# Side-chain replacements in a minibinder against protease production enhancer protein

The target was protease production enhancer protein.

Target sequence: MKNVIKVVLVDDEILFRQGIKFMLDREEDFQVVFQASNGKELLDYLDNTDEQPDAILTDLKMPVLNGVETTKILHKKYPNTKIIALTSYDSHSFVANMIDVGAAAFVLKNAKPEELLYAIRQVADKGFYYNEKVLKILKEIELMKKNAKSELDAAFLSPREIEVLQLICEQKNTAQIAEILFISPRTVEGHRTNLLLKTESKNIAGLVVFAIQNRLALIDM

Starting binder sequence: MSEKEKIIDEAYELHLNIAAKYPLGSKEFIKKARKVVDRLLKAKVLEGYAIIFKEFLDALEKQ

All structures and outcomes below reflect how a prediction model saw the interface, and none was measured in a laboratory.

## Phenylalanine 56 to serine

Replacing phenylalanine 56 with serine was disfavored by the calculation, and the starting design remained the parent. In the binder's third helix, Phe56 had rested against target Leu15, Gln18 and Phe22. The mutant could not be placed reliably, probably because a small polar side chain left this largely nonpolar patch uncovered.

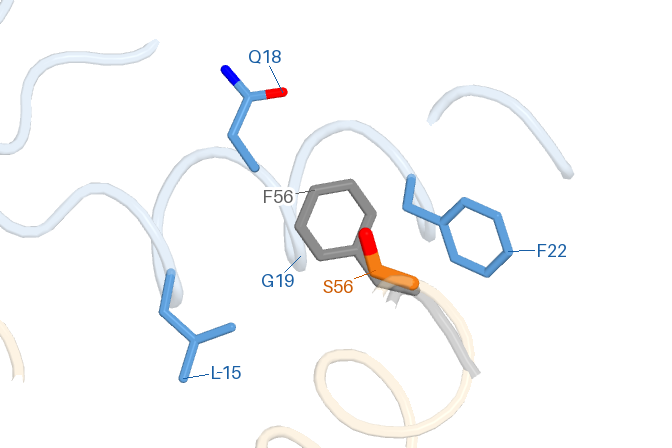
Phenylalanine 56 to serine, overlaid on the parent's pose, with the old side chain gray, the new one orange, and target Leu15, Gln18, Gly19 and Phe22 blue. The close-ups each come from a single predicted structure, whose polar contacts are dashed; the text counts only contacts that most of the models share.

## Aspartate 9 to glutamate

The aspartate 9 to glutamate mutant ranked level with the parent and was not kept. Asp9, in the binder's first helix, had hydrogen-bonded to target Tyr89, whereas the longer glutamate only grazed target Lys61 and Tyr89. That bond therefore seemed dispensable, at least with the negative charge preserved.

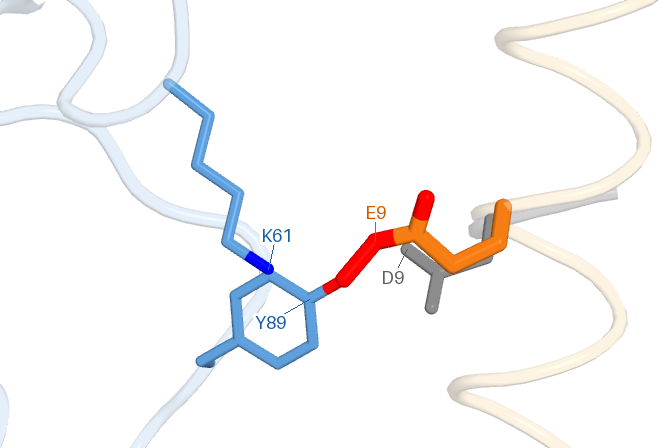
Aspartate 9 to glutamate, beside target Lys61 and Tyr89.

## Aspartate 9 to lysine and leucine 46 to aspartate

Changing aspartate 9 to lysine and leucine 46 to aspartate was predicted to weaken binding. One replacement reversed the charge next to target Tyr89. The other put a carboxylate in a binder loop where leucine had lain against target Lys109 and Asn110. No dependable pose emerged, and either change could have been responsible.

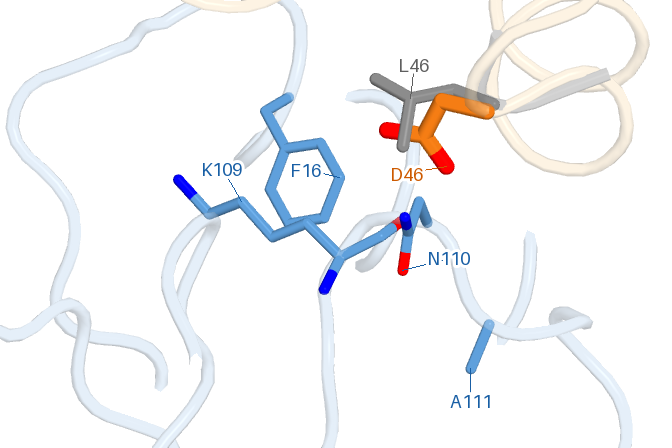
Leucine 46 to aspartate, overlaid on the parent's pose near target Phe16, Lys109, Asn110 and Ala111.

## Isoleucine 52 to asparagine and glutamate 55 to isoleucine

The mutant combining isoleucine 52 to asparagine with glutamate 55 to isoleucine came out behind in the prediction. In the parent's third helix, Ile52 contacted target Met23 and Pro113, while Glu55 touched target Phe22 and formed a salt bridge with Arg26. The mutant's placement was uncertain, plausibly because it gave up both a hydrophobic contact and a charge pair.

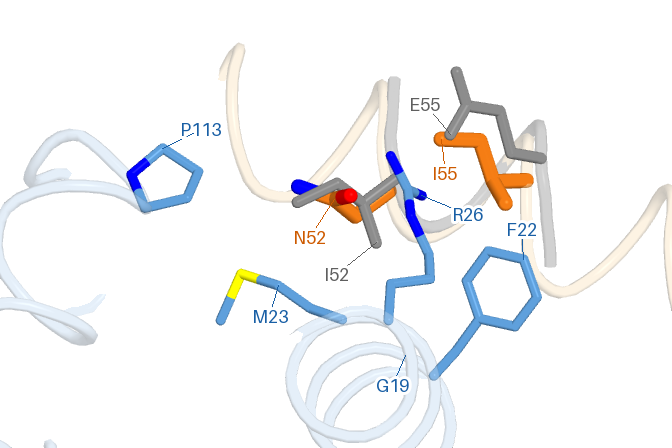
Isoleucine 52 to asparagine and glutamate 55 to isoleucine, overlaid on the parent's pose near target Phe22, Met23, Arg26 and Pro113.

## Phenylalanine 53 to tryptophan

The calculation was indifferent to changing phenylalanine 53 to tryptophan, so the parent stood. From the third helix, both rings met target Leu15, Phe16 and Gly19, and tryptophan added a hydrogen bond to the Leu15 backbone. The site apparently had room for a larger ring without rewarding it.

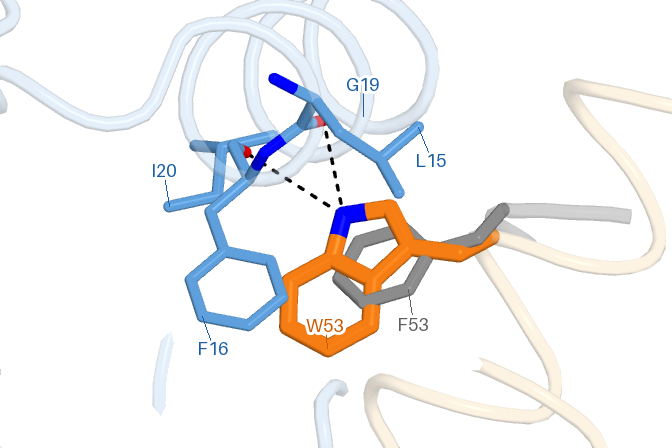
Phenylalanine 53 to tryptophan, with target Leu15, Phe16, Gly19 and Ile20.

## Tyrosine 12 to histidine

The tyrosine 12 to histidine mutant ranked better and became the parent. Tyr12, in the first helix, had hydrogen-bonded to target Asp12 and leaned on target Glu13. Histidine both touched and hydrogen-bonded to Glu13, and binder Ile8 gained contact with target Ser88. A shorter polar ring may have let the helix settle more closely against this acidic loop.

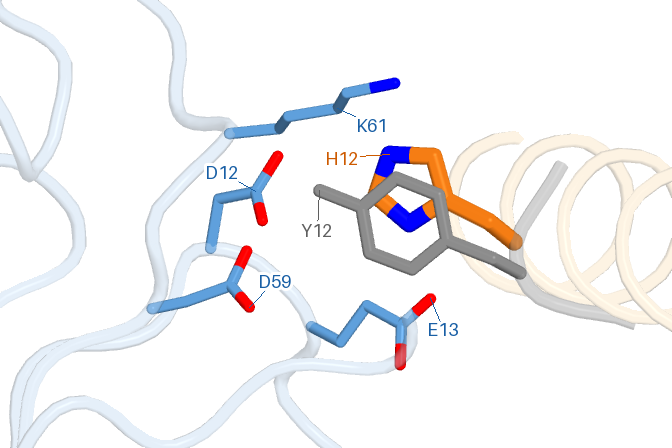
Tyrosine 12 to histidine, with target Asp12, Glu13, Asp59 and Lys61.

## Histidine 15 to tyrosine and phenylalanine 56 to valine

Together, histidine 15 to tyrosine and phenylalanine 56 to valine were strongly disfavored by the calculation. Binder His15, in the first helix, had fitted against target Glu13, Ile14 and Leu15, hydrogen-bonding to the backbone of the latter two. Binder Phe56 had covered target Leu15, Gln18, Gly19 and Phe22. Tyrosine may have been too long and valine too small, but the mutant had no reliable pose and the effects were not separated.

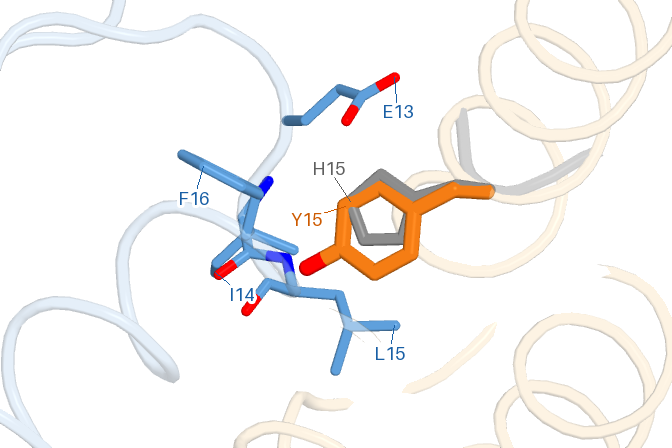
Histidine 15 to tyrosine, overlaid on the parent's pose near target Glu13, Ile14, Leu15 and Phe16.

## Histidine 12 to valine

With histidine 12 changed to valine, the design was expected to be a much weaker binder. Valine could not reproduce the hydrogen bond to target Glu13, and the model found no convincing arrangement of the complex. The acidic loop probably needed a polar partner, although valine's low helix propensity may also have contributed.

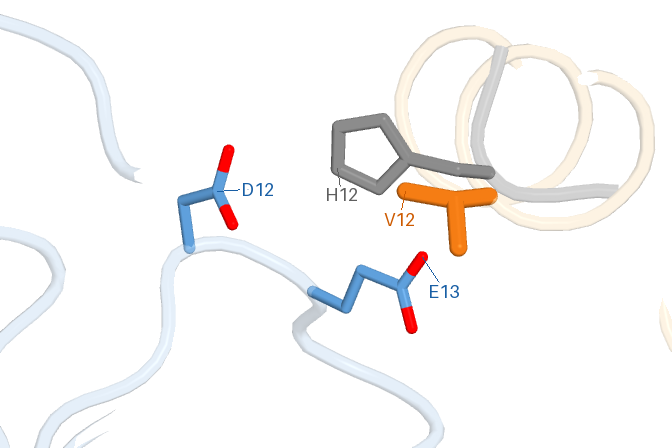
Histidine 12 to valine, overlaid on the parent's pose beside target Asp12 and Glu13.

## Phenylalanine 29 to tyrosine and glutamate 55 to lysine

Pairing phenylalanine 29 to tyrosine with glutamate 55 to lysine gave a mutant that ranked far worse. Phe29, in the binder's second helix, had touched target Ile14, and binder Glu55 had paired with target Arg26. The new contacts were uncertain. Repulsion between lysine and arginine was one plausible cause, and a hydroxyl added at a nonpolar contact was another.

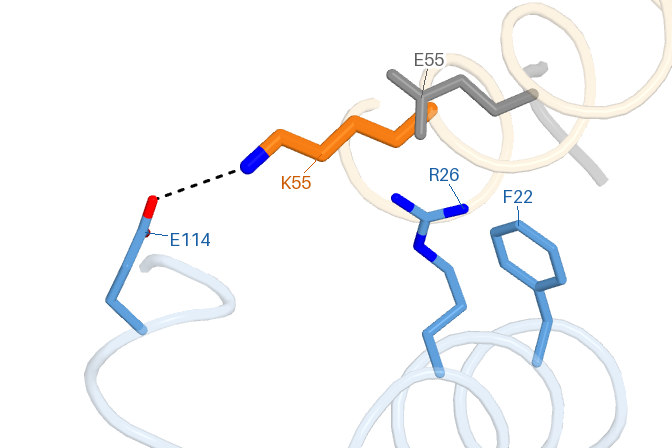
Glutamate 55 to lysine, with target Phe22, Arg26 and Glu114.

## Isoleucine 8 to threonine

Changing isoleucine 8 to threonine left the ranking essentially unchanged and was not carried forward. This first-helix position lost its contact with target Ser88 and found no steady substitute. The backbone hydrogen bond from binder Leu46 to target Asn110 also disappeared, as did contact between binder Leu57 and target Leu15. The contacts did not explain why these losses were tolerated.

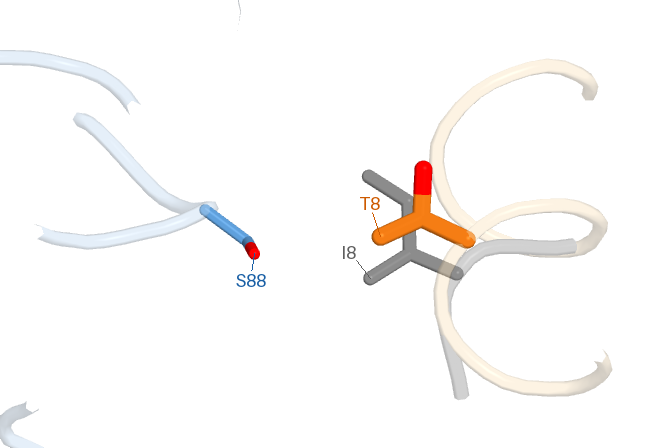
Isoleucine 8 to threonine, beside target Ser88.

## Histidine 12 to phenylalanine and leucine 24 to glutamine

Histidine 12 to phenylalanine, made alongside leucine 24 to glutamine, was predicted to weaken binding. In the parent, His12 engaged target Glu13, and the loop residue Leu24 lay against target Ile14 and Gln18. The mutant docked differently, with Phe12 against target Leu135 and Lys139 and Gln24 hydrogen-bonded to target Lys126. Either change in polarity could have made the original site less suitable.

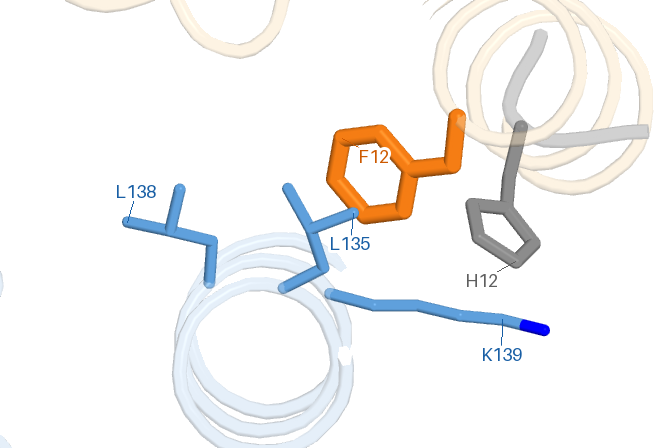
Histidine 12 to phenylalanine, with the parent overlaid on the new pose near target Leu135, Leu138 and Lys139.

## Alanine 19 to isoleucine

The alanine 19 to isoleucine mutant fell behind in the prediction. Ala19, in the parent's first helix, only brushed target Ile14, whereas isoleucine made fuller contact with it. This added hydrophobic contact did not account for the result, though the branched side chain may have crowded its neighbors.

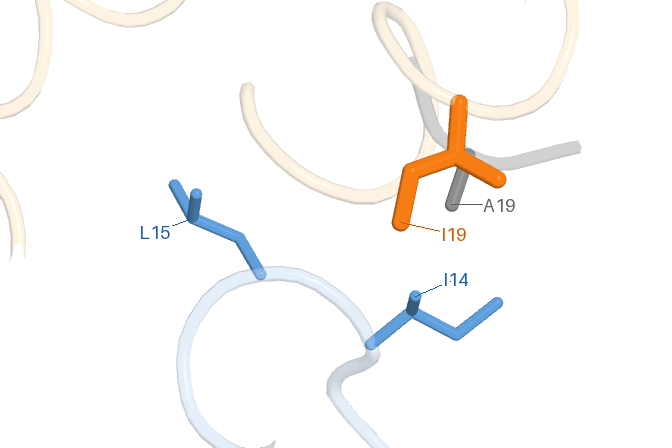
Alanine 19 to isoleucine, with target Ile14 and Leu15.

## Tyrosine 49 to alanine

Trimming tyrosine 49 to alanine was neither favored nor disfavored, and the parent kept its tyrosine. From the third helix, the ring had reached target Phe16, Ile20, Lys109, Pro113 and Leu116. Alanine retained only Phe16 and Lys109, but main-chain hydrogen bonds formed from binder Ala49 to target Lys109 and from binder Gly48 to target Asn110. A closer backbone approach may have offset the lost packing.

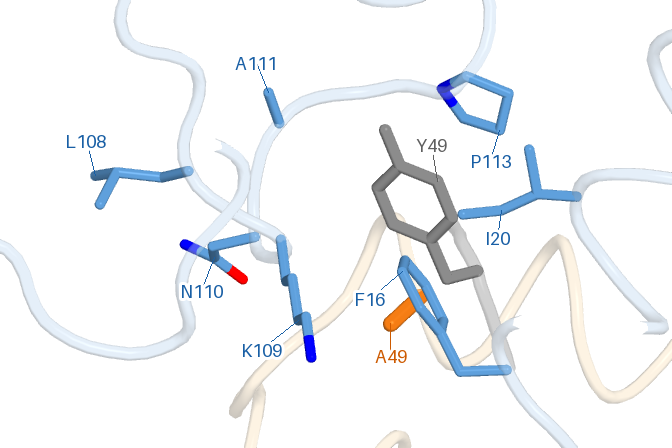
Tyrosine 49 to alanine, with target Phe16, Ile20, Lys109, Asn110 and Pro113.

## Valine 45 to serine

Replacing valine 45 with serine was predicted to weaken binding greatly. This binder loop residue had made only glancing contact with target Asn110, too little to explain why the mutant lacked a settled pose. Valine may instead have supported the loop's own shape.

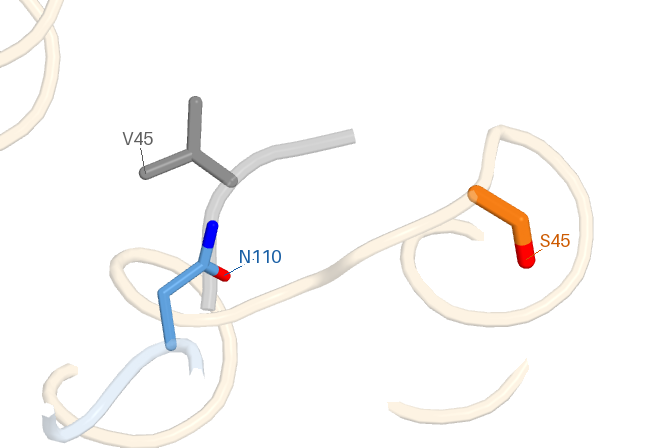
Valine 45 to serine, overlaid on the parent's pose beside target Asn110.

## Leucine 46 to methionine

The leucine 46 to methionine mutant came out far ahead in the prediction and became the parent. Leucine had rested on target Lys109 and Asn110. Methionine kept the Lys109 contact and the backbone hydrogen bond to Asn110 while reaching target Phe16, suggesting that a flexible, unbranched side chain had better access to that ring. Elsewhere, binder His12 switched its hydrogen bond from target Glu13 to Asp12, and binder Leu16 and Glu55 gained contacts with target Glu13 and Phe22, respectively.

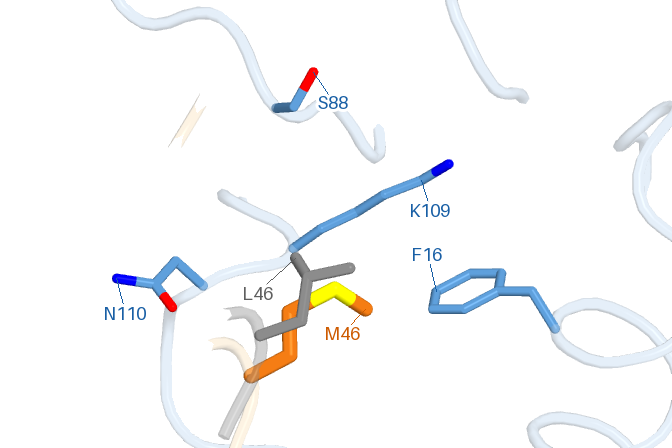
Leucine 46 to methionine, with target Phe16, Ser88, Lys109 and Asn110.

## Phenylalanine 53 to threonine and alanine 59 to tyrosine

The calculation favored phenylalanine 53 to threonine combined with alanine 59 to tyrosine, and both third-helix replacements were kept. Phe53 had contacted target Phe16 and Gly19, whereas Thr53 met Leu15 and Phe16. Tyr59, like the alanine before it, lay against target Phe22.

The pose shifted. Binder His12 regained its bond to target Glu13, binder Phe29 and Met46 reached target Leu15 and Ser88, respectively, and binder Glu5 moved away from the like-charged target Asp90. Binder His15 lost contacts with target Glu13 and Leu15. Less bulk at 53 and a ring at 59 may have reseated the helix, but neither replacement was tested alone.

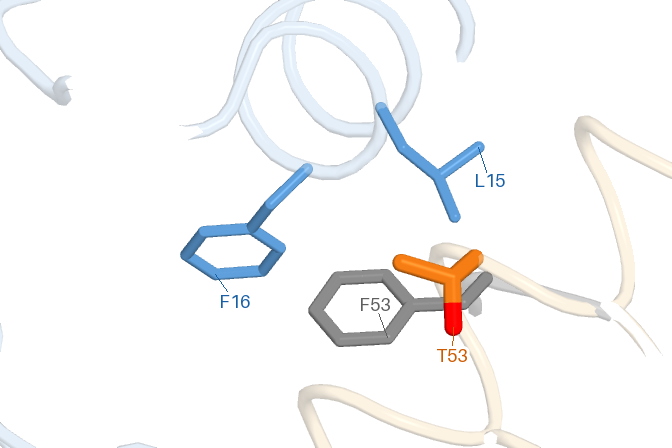
Phenylalanine 53 to threonine, with the parent overlaid on the new pose near target Leu15 and Phe16.

## The resulting design

The best design combined tyrosine 12 to histidine, leucine 46 to methionine, phenylalanine 53 to threonine and alanine 59 to tyrosine. It ranked far better than the start, and its interface was predicted with confidence.

Final binder sequence: MSEKEKIIDEAHELHLNIAAKYPLGSKEFIKKARKVVDRLLKAKVMEGYAIITKEFLDYLEKQ

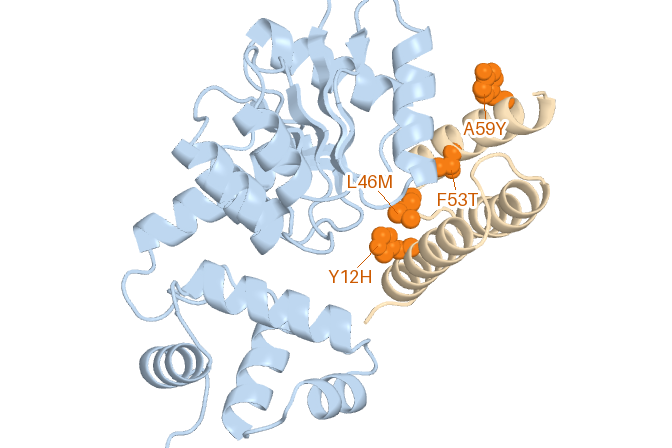
The whole final complex, with the target pale blue, the binder pale orange and side chains differing from the start as orange spheres.

## What the predictions favored

Along the target helix bearing Leu15, Phe16, Phe22 and Met23, the predictions favored nonpolar cover, most clearly from binder Phe56 and probably from Ile52. Thr53 and Tyr59 were favored as a pair. In the binder loop, methionine at 46 was much preferred to leucine near target Lys109. The preferred polar partners were histidine at binder position 12, facing target Asp12 and Glu13, and probably glutamate at 55, facing target Arg26.

The calculations argued against serine at binder positions 45 or 56, valine at 12 and isoleucine at 19. Other disfavored changes, including charge reversal at 9 or 55 and aspartate at 46, were seen only in combinations. Threonine at 8, glutamate at 9, alanine at 49 and tryptophan at 53 were tolerated without benefit. Overall, the predictions favored matching side-chain shape and polarity to each patch over simply adding contact.